# Reshaping an antibody interface on a Streptomyces acyl carrier protein

The target was an acyl carrier protein from Streptomyces: MIVGLIQDRIPGISAERPLSGETDLWDSGMDSLSSVSVIVAVEEEYDVEFPDELLTREVFSSAAAIAAAVRTLL

The starting binder was an antibody Fv: VH: EVQLQQSGPELVKPGASVKISCKASGYTSTNYIMHWVKQSHGKSLEWVGYTMSDDGITGYNQKFKSKATLTLDNSSRTAYMELRSLTSEDSAVYYCVRIDYTRRSFKNTYWGQGTTLTVSS VL: DIKMTQSPSSMYASLGERVTITCKASQGILGFLSWFQQKPGKSPKTLIYRASNLQDGVPSRFSGSGSGQDYSLTISSLEYEDMGIYYCLQSLGIPDTFGAGTKLELK

Modelled complex:
Amino acid sequence: MIVGLIQDRIPGISAERPLSGETDLWDSGMDSLSSVSVIVAVEEEYDVEFPDELLTREVFSSAAAIAAAVRTLL
Amino acid sequence: EVQLQQSGPELVKPGASVKISCKASGYTSTNYIMHWVKQSHGKSLEWVGYTMSDDGITGYNQKFKSKATLTLDNSSRTAYMELRSLTSEDSAVYYCVRIDYTRRSFKNTYWGQGTTLTVSS
Amino acid sequence: DIKMTQSPSSMYASLGERVTITCKASQGILGFLSWFQQKPGKSPKTLIYRASNLQDGVPSRFSGSGSGQDYSLTISSLEYEDMGIYYCLQSLGIPDTFGAGTKLELK
């Protein structure tokens, strides 16, 4: 579950206010370290490997953008 | 092994709405992506959108964003596509297309049998 | 939108002949291309995913190749049941987009 993978790793997001698919993750406190944590968690959950071309700020900007990229890799 | 059974043909009048169902049977996982595809008679195929089963996150082809609503009912293993404000241009065969992703080494694609929608006065 | 240009639009071939169908994308698609077959009155059947991977249950005479913008589906030795319409589909960019199809008919 992509939303669950993100919530525990981004400091600006809380379980009391679940993130929407469109919530901007960088505006919510994601940084270079937490983005790597999210990338690894998503790759392990879905058994995929992001090509370098998809490791972009835009792809990791929201749960919806991450889900679109995962859909592509599946 | 997974089978997708779509609801039957629909004959409807312009302006109406229709809700097409796609029910999975056989061995199914709780983690899948459901896509919807429109095939117009004698024309190319168009991708409508998708829904991920685990988060309910839905992506739309912008062309269909005001036309279609995609939903899942996991308790009944059924996906739905609602098409609204129907016109004759919505007449087509619609397919659901399922990809299971909890089977890490088996990424088979399953197509429903299609649902024919005819919009006519 | 990523445009998929499929060639030829139709073709005739003899039993046992090697058949090649091509798709060209308007930009690189990183191998995120599928091929599927549709026979008249039937639902589609996926043949190839991720450019070159044969889907389970598809005969080994089918193969896919290509990279970047250029992709091909090959049938090594045409059989009677291979008649139908073949489509490519890219899934890198939203919206997913299809080729216009190649109608394959017995000569």

Binder residues carry H: for the heavy chain or L: for the light chain and are numbered sequentially along each. Target residues have no prefix. Every structure and outcome here is a model's prediction, not an experimental result.

The site spanned a helix bearing Ala67, Arg71, Thr72 and Leu73, the terminal Leu74, and neighboring surface around Met1, Ile2, Tyr46, Asp47 and Glu53. Each candidate was built from and compared with the working design, the best sequence up to that point.

## The heavy and light loops around the site

Replacing H:Tyr50 with Leu and H:Asp54 with Glu loosened predicted binding. In CDR-H2, the tyrosine had rested against Arg71, while the aspartate hydrogen-bonded to Tyr46 and the Met1 backbone. The candidate had no reliable pose to show what removing the ring or lengthening the acid did.

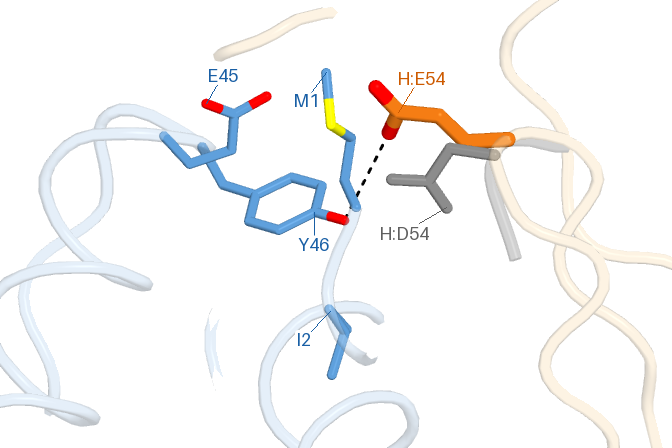
H:Asp54 to Glu beside Met1, Glu45 and Tyr46, with the old side chain gray, the new one orange and target residues blue. Throughout, dashed lines are the polar contacts of just the one model drawn; the description keeps to bonds found in a majority of the models.

The verdict on L:Phe32 to His with L:Asp96 to Tyr was reduced predicted binding. The CDR-L1 phenylalanine had covered Thr72 and Leu73, and the CDR-L3 aspartate had formed a salt bridge with Arg71. The new contacts were uncertain, but a more polar ring and a lost negative charge were both plausible costs.

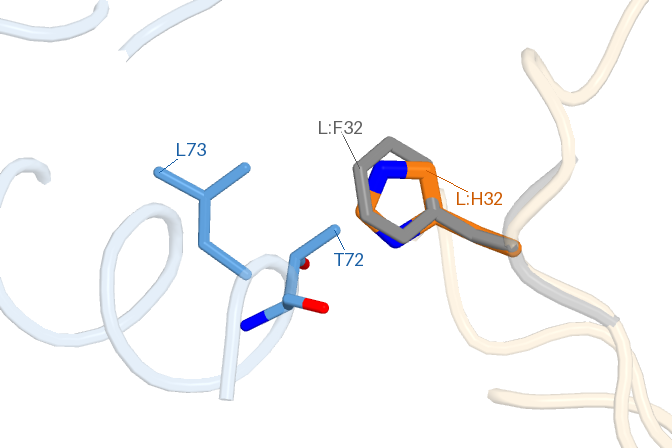
L:Phe32 to His, overlaid on the earlier pose near Thr72 and Leu73.

Modelling placed H:Tyr101 to Phe, H:Arg104 to Tyr and L:Leu30 to Glu, made together, below the working design. In CDR-H3, H:Tyr101 had contacted Tyr46 and Leu74, and H:Arg104 had paired with Asp47. L:Leu30 had lain against Glu53, so an acid there may have been repelled, though no dependable structure confirmed it.

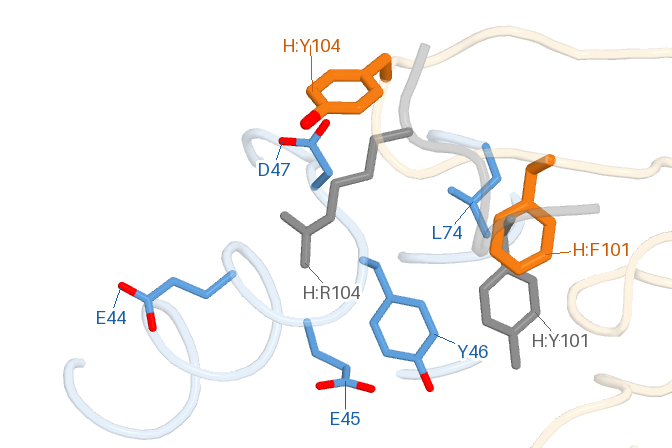
H:Tyr101 to Phe and H:Arg104 to Tyr near Tyr46, Asp47 and Leu74.

## CDR-H1 and Arg71

After H:Ile33 to Phe and H:His35 to Asp, the binder showed a gain in predicted affinity. Phenylalanine kept isoleucine's contacts with Arg71 and Leu74. Where histidine had simply leaned on Arg71, aspartate formed a salt bridge, giving that positive side chain a second acidic partner alongside L:Asp96. This pairing probably helped, although the larger ring may have too.

Elsewhere, H:Arg103 gained a hydrogen bond to the Glu45 backbone, L:Ile94 met Ala68, and H:Met52 left Ala67. Both replacements were carried forward.

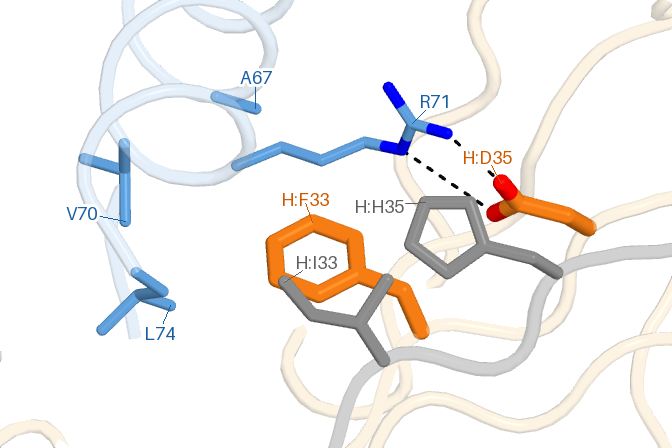
H:Ile33 to Phe and H:His35 to Asp beside Arg71 and Leu74.

Introduced into the working design, H:Asp35 to His and H:Ser105 to Thr greatly weakened computed binding. The serine had only grazed Asp47, whereas the aspartate had bridged to Arg71. Losing that charge pair seemed the likelier cause, but the candidate could not be placed with confidence.

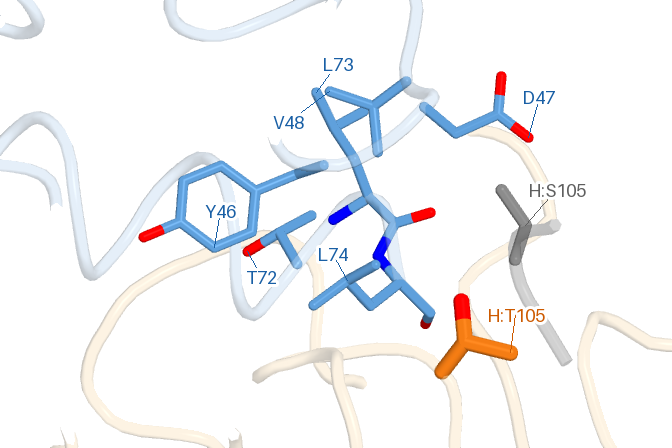
H:Ser105 to Thr, overlaid on the earlier pose near Asp47 and Leu74.

## CDR-H2 and the surrounding loops

For H:Ile57 to Gly with L:Leu92 to Ile, the prediction was reduced binding. H:Ile57 had covered a nonpolar patch of Ile2, Ala63, Ala64 and Ala67, while L:Leu92 only brushed Leu54 and Thr72. The new pose was unresolved, but glycine, lacking a side chain, would presumably have left the patch exposed.

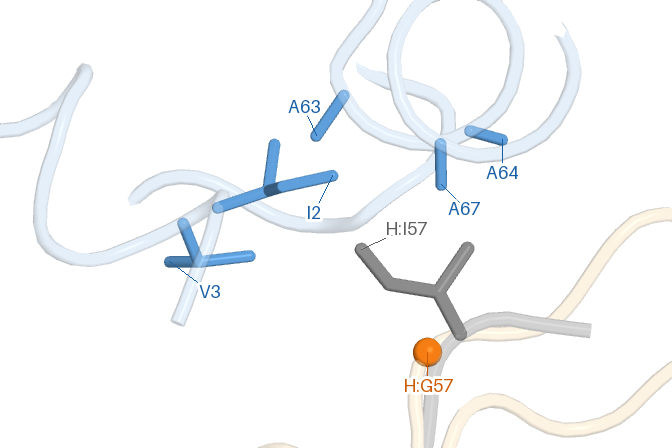
H:Ile57 to Gly among Ile2, Val3, Ala63, Ala64 and Ala67.

The candidate carrying H:Ile57 to Arg and H:Arg103 to Asn ranked far below the working design in the predictions, and its placement was unclear. A long, charged side chain likely suited the same nonpolar patch poorly. The shorter asparagine may also have missed the Glu44 and Glu45 backbone, to which H:Arg103 had hydrogen-bonded.

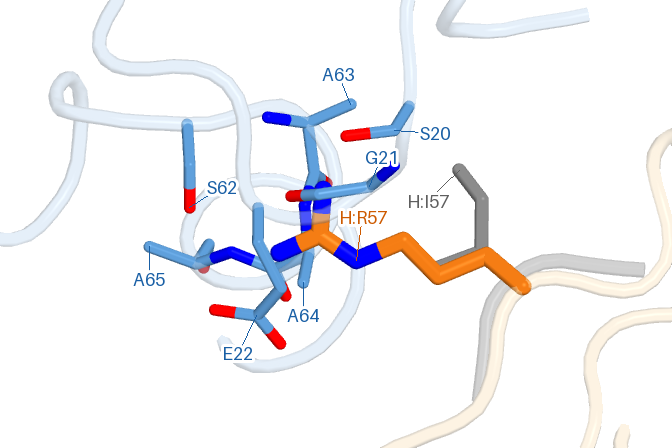
H:Ile57 to Arg, overlaid on the earlier pose near Glu22, Ala63 and Ala64.

With H:Phe33 to Trp, H:Tyr50 to Ile and H:Asp55 to Trp, expected affinity fell sharply. Both original rings had contacted Arg71, and the aspartate had hydrogen-bonded to the backbone of Ile2 and Val3. A small acid suits the exposed amides at the start of a helix, a role tryptophan cannot fill. Without a trustworthy pose, however, no single replacement could be blamed.

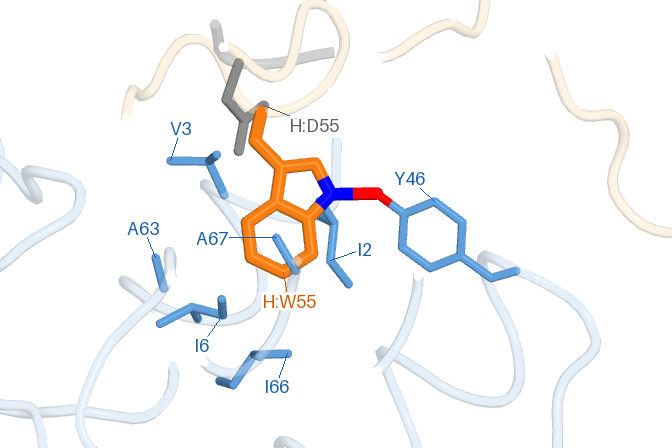
H:Asp55 to Trp near Ile2, Val3, Tyr46 and Ala67.

Together, H:Asp54 to Ser, H:Thr58 to Asp and L:Leu92 to Ser loosened modelled binding. H:Asp54 had touched Met1 and hydrogen-bonded to Tyr46, while the other two made only glancing contacts. Serine may have been too short to reach Tyr46, though the new geometry remained uncertain.

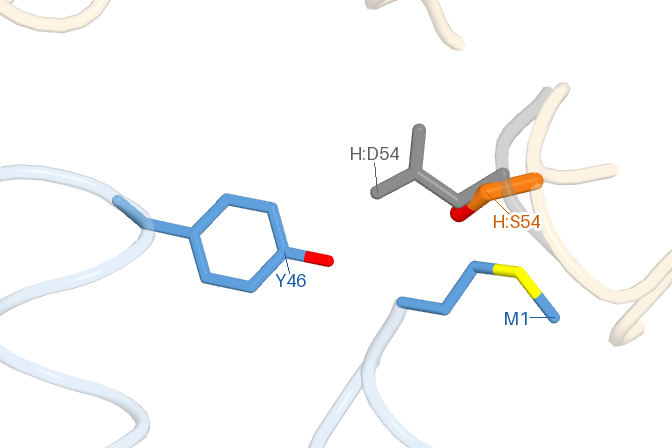
H:Asp54 to Ser beside Met1 and Tyr46.

The computed verdict on H:Phe33 to Glu with H:Tyr101 to Trp was much weaker binding, and no convincing pose emerged. Both old rings had rested on Leu74. Glutamate could in principle have paired with Arg71, but it offered the leucine little nonpolar surface, and tryptophan may have crowded the same spot.

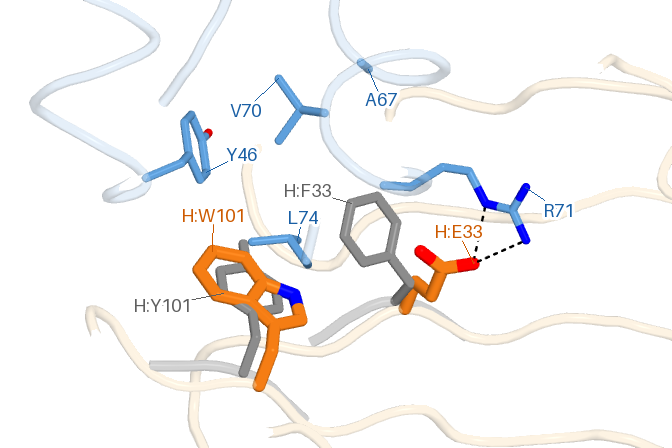
H:Phe33 to Glu and H:Tyr101 to Trp around Tyr46, Arg71 and Leu74.

Modelling put H:Tyr50 to Phe with H:Arg104 to Gly far above the working design. Dropping the hydroxyl removed hydrogen bonds to the Ala64 and Ala68 backbone, yet the ring kept its contacts with Ala68 and Arg71 and added Ala67. This alanine-rich face may have preferred a nonpolar ring, since burying a hydroxyl can cost more than its hydrogen bonds repay.

H:Arg104 by then only skimmed Asp47, and glycine made no stable contact, though it could have helped by changing the loop's flexibility. Both replacements were kept.

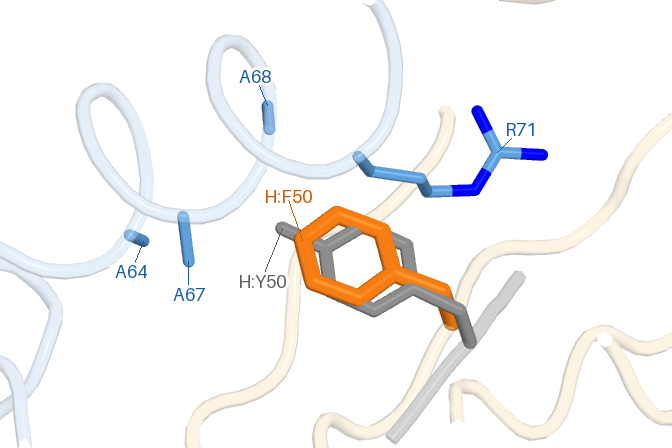
H:Tyr50 to Phe against Ala64, Ala67, Ala68 and Arg71.

After H:Asp54 to Glu, H:Gly59 to Ala and L:Ile94 to Thr, predicted affinity rose. Glutamate gave up Met1 but kept the Tyr46 hydrogen bond and lay against that residue, despite approaching the like-charged Glu45. The alanine just reached Ala64, and the threonine eased off Ala68. Meanwhile, L:Leu30 settled against Pro51 and L:Leu92 against Leu54, while H:Trp47 lost contact with Arg71.

These mixed changes pointed to no single cause, and all three replacements joined the working design. The same glutamate had appeared in the first candidate, a reminder that a group's result does not apply to each member.

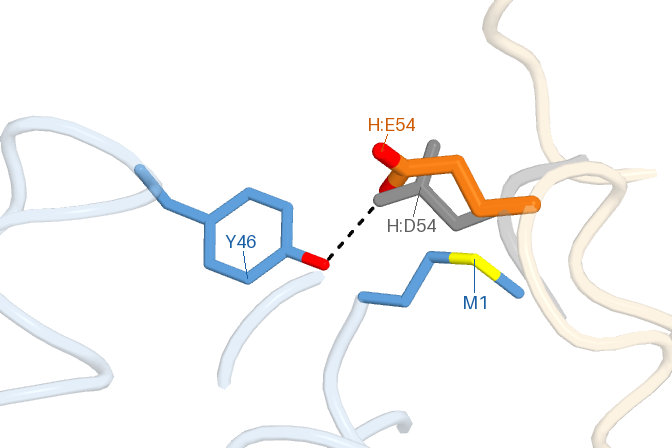
H:Asp54 to Glu beside Met1 and Tyr46.

## Along the target's C-terminal helix

Built into the working design, H:Asp35 to Leu, H:Thr58 to Asp and L:Arg50 to Leu greatly loosened predicted binding. H:Leu35 still touched Arg71 but could not form the salt bridge, and L:Leu50, in CDR-L2, lost arginine's hydrogen bond to the Leu73 backbone. H:Asp58, like threonine, scarcely met Ala64. The two polar losses probably outweighed a new contact between H:Phe33 and Val70.

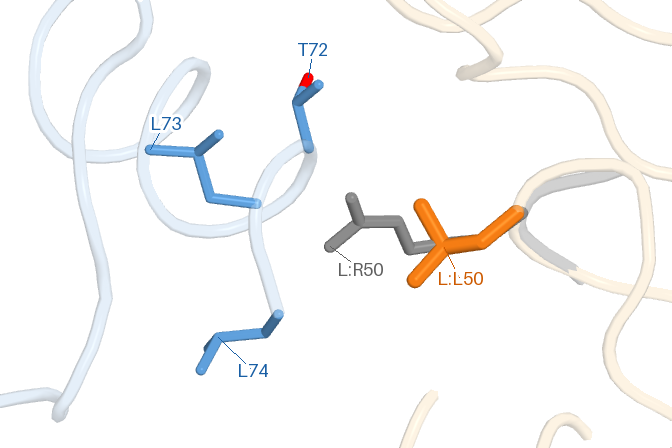
L:Arg50 to Leu near Thr72, Leu73 and Leu74.

The verdict on H:Ser29 to Phe with L:Thr94 to Ile was essentially unchanged predicted binding. Neither H:Ser29 nor its replacement engaged the target steadily. Isoleucine restored packing against Ala68, which therefore seemed to matter little. The working design stayed as it was.

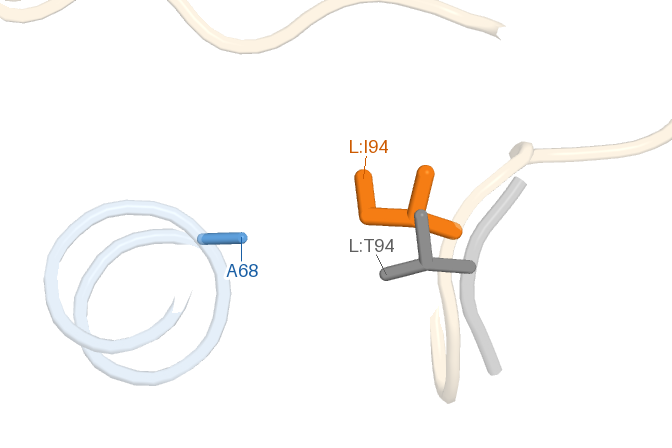
L:Thr94 to Ile beside Ala68.

The predictions placed H:Phe33 to Trp with H:Glu54 to Ile far below the working design. Tryptophan kept Arg71 and Leu74, added Tyr46 and Val70, and hydrogen-bonded to the Ala67 backbone, while H:Tyr101 gained a bond to the Tyr46 backbone. Isoleucine touched Met1 but lost glutamate's hydrogen bond to Tyr46. That loss, or strain from the bulky ring, may have dominated, but the contacts alone did not explain so large a drop.

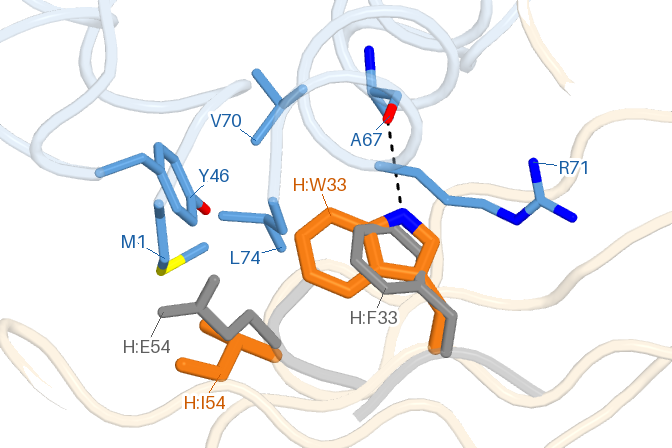
H:Phe33 to Trp and H:Glu54 to Ile among Met1, Tyr46, Ala67, Val70, Arg71 and Leu74.

## The whole interface

The best design overall was: VH: EVQLQQSGPELVKPGASVKISCKASGYTSTNYFMDWVKQSHGKSLEWVGFTMSEDGITAYNQKFKSKATLTLDNSSRTAYMELRSLTSEDSAVYYCVRIDYTRGSFKNTYWGQGTTLTVSS VL: DIKMTQSPSSMYASLGERVTITCKASQGILGFLSWFQQKPGKSPKTLIYRASNLQDGVPSRFSGSGSGQDYSLTISSLEYEDMGIYYCLQSLGTPDTFGAGTKLELK

It carried H:Phe33, H:Asp35, H:Phe50, H:Glu54, H:Ala59, H:Gly104 and L:Thr94, and its predicted binding was far better than the starting binder's, with a confidently modelled interface.

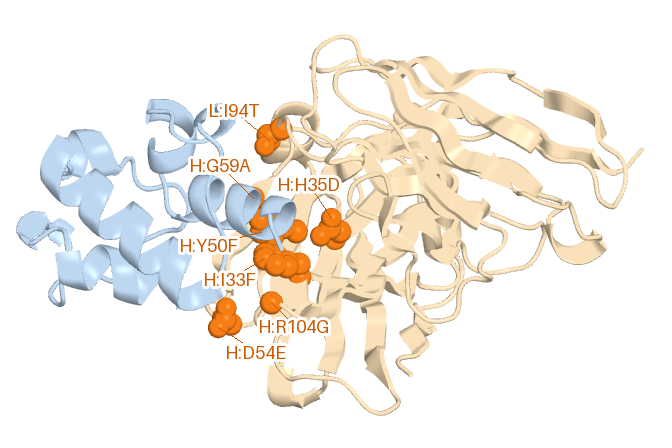
The final complex, with the target pale blue, the binder pale orange and side chains that differ from the start as orange spheres.

Because replacements always came in groups, the preferences at individual positions are inferences. The predictions favored surrounding Arg71 with acids, H:Asp35 and L:Asp96, and nonpolar rings, H:Phe33 and H:Phe50. They favored hydrophobic H:Ile57 on the Ile2 and alanine patch, small acidic H:Asp55 at the N-terminal backbone, and an acid such as H:Glu54 within hydrogen-bonding reach of Tyr46. At the C-terminus, the preferred designs kept aromatic cover from H:Tyr101 and L:Phe32 and a backbone hydrogen bond from L:Arg50.

The predictions argued against removing Arg71's acidic partners, replacing H:Ile57 with glycine or arginine, trading the ring of H:Phe50 for an aliphatic chain, or putting tryptophan in place of H:Phe33, H:Asp55 or H:Tyr101.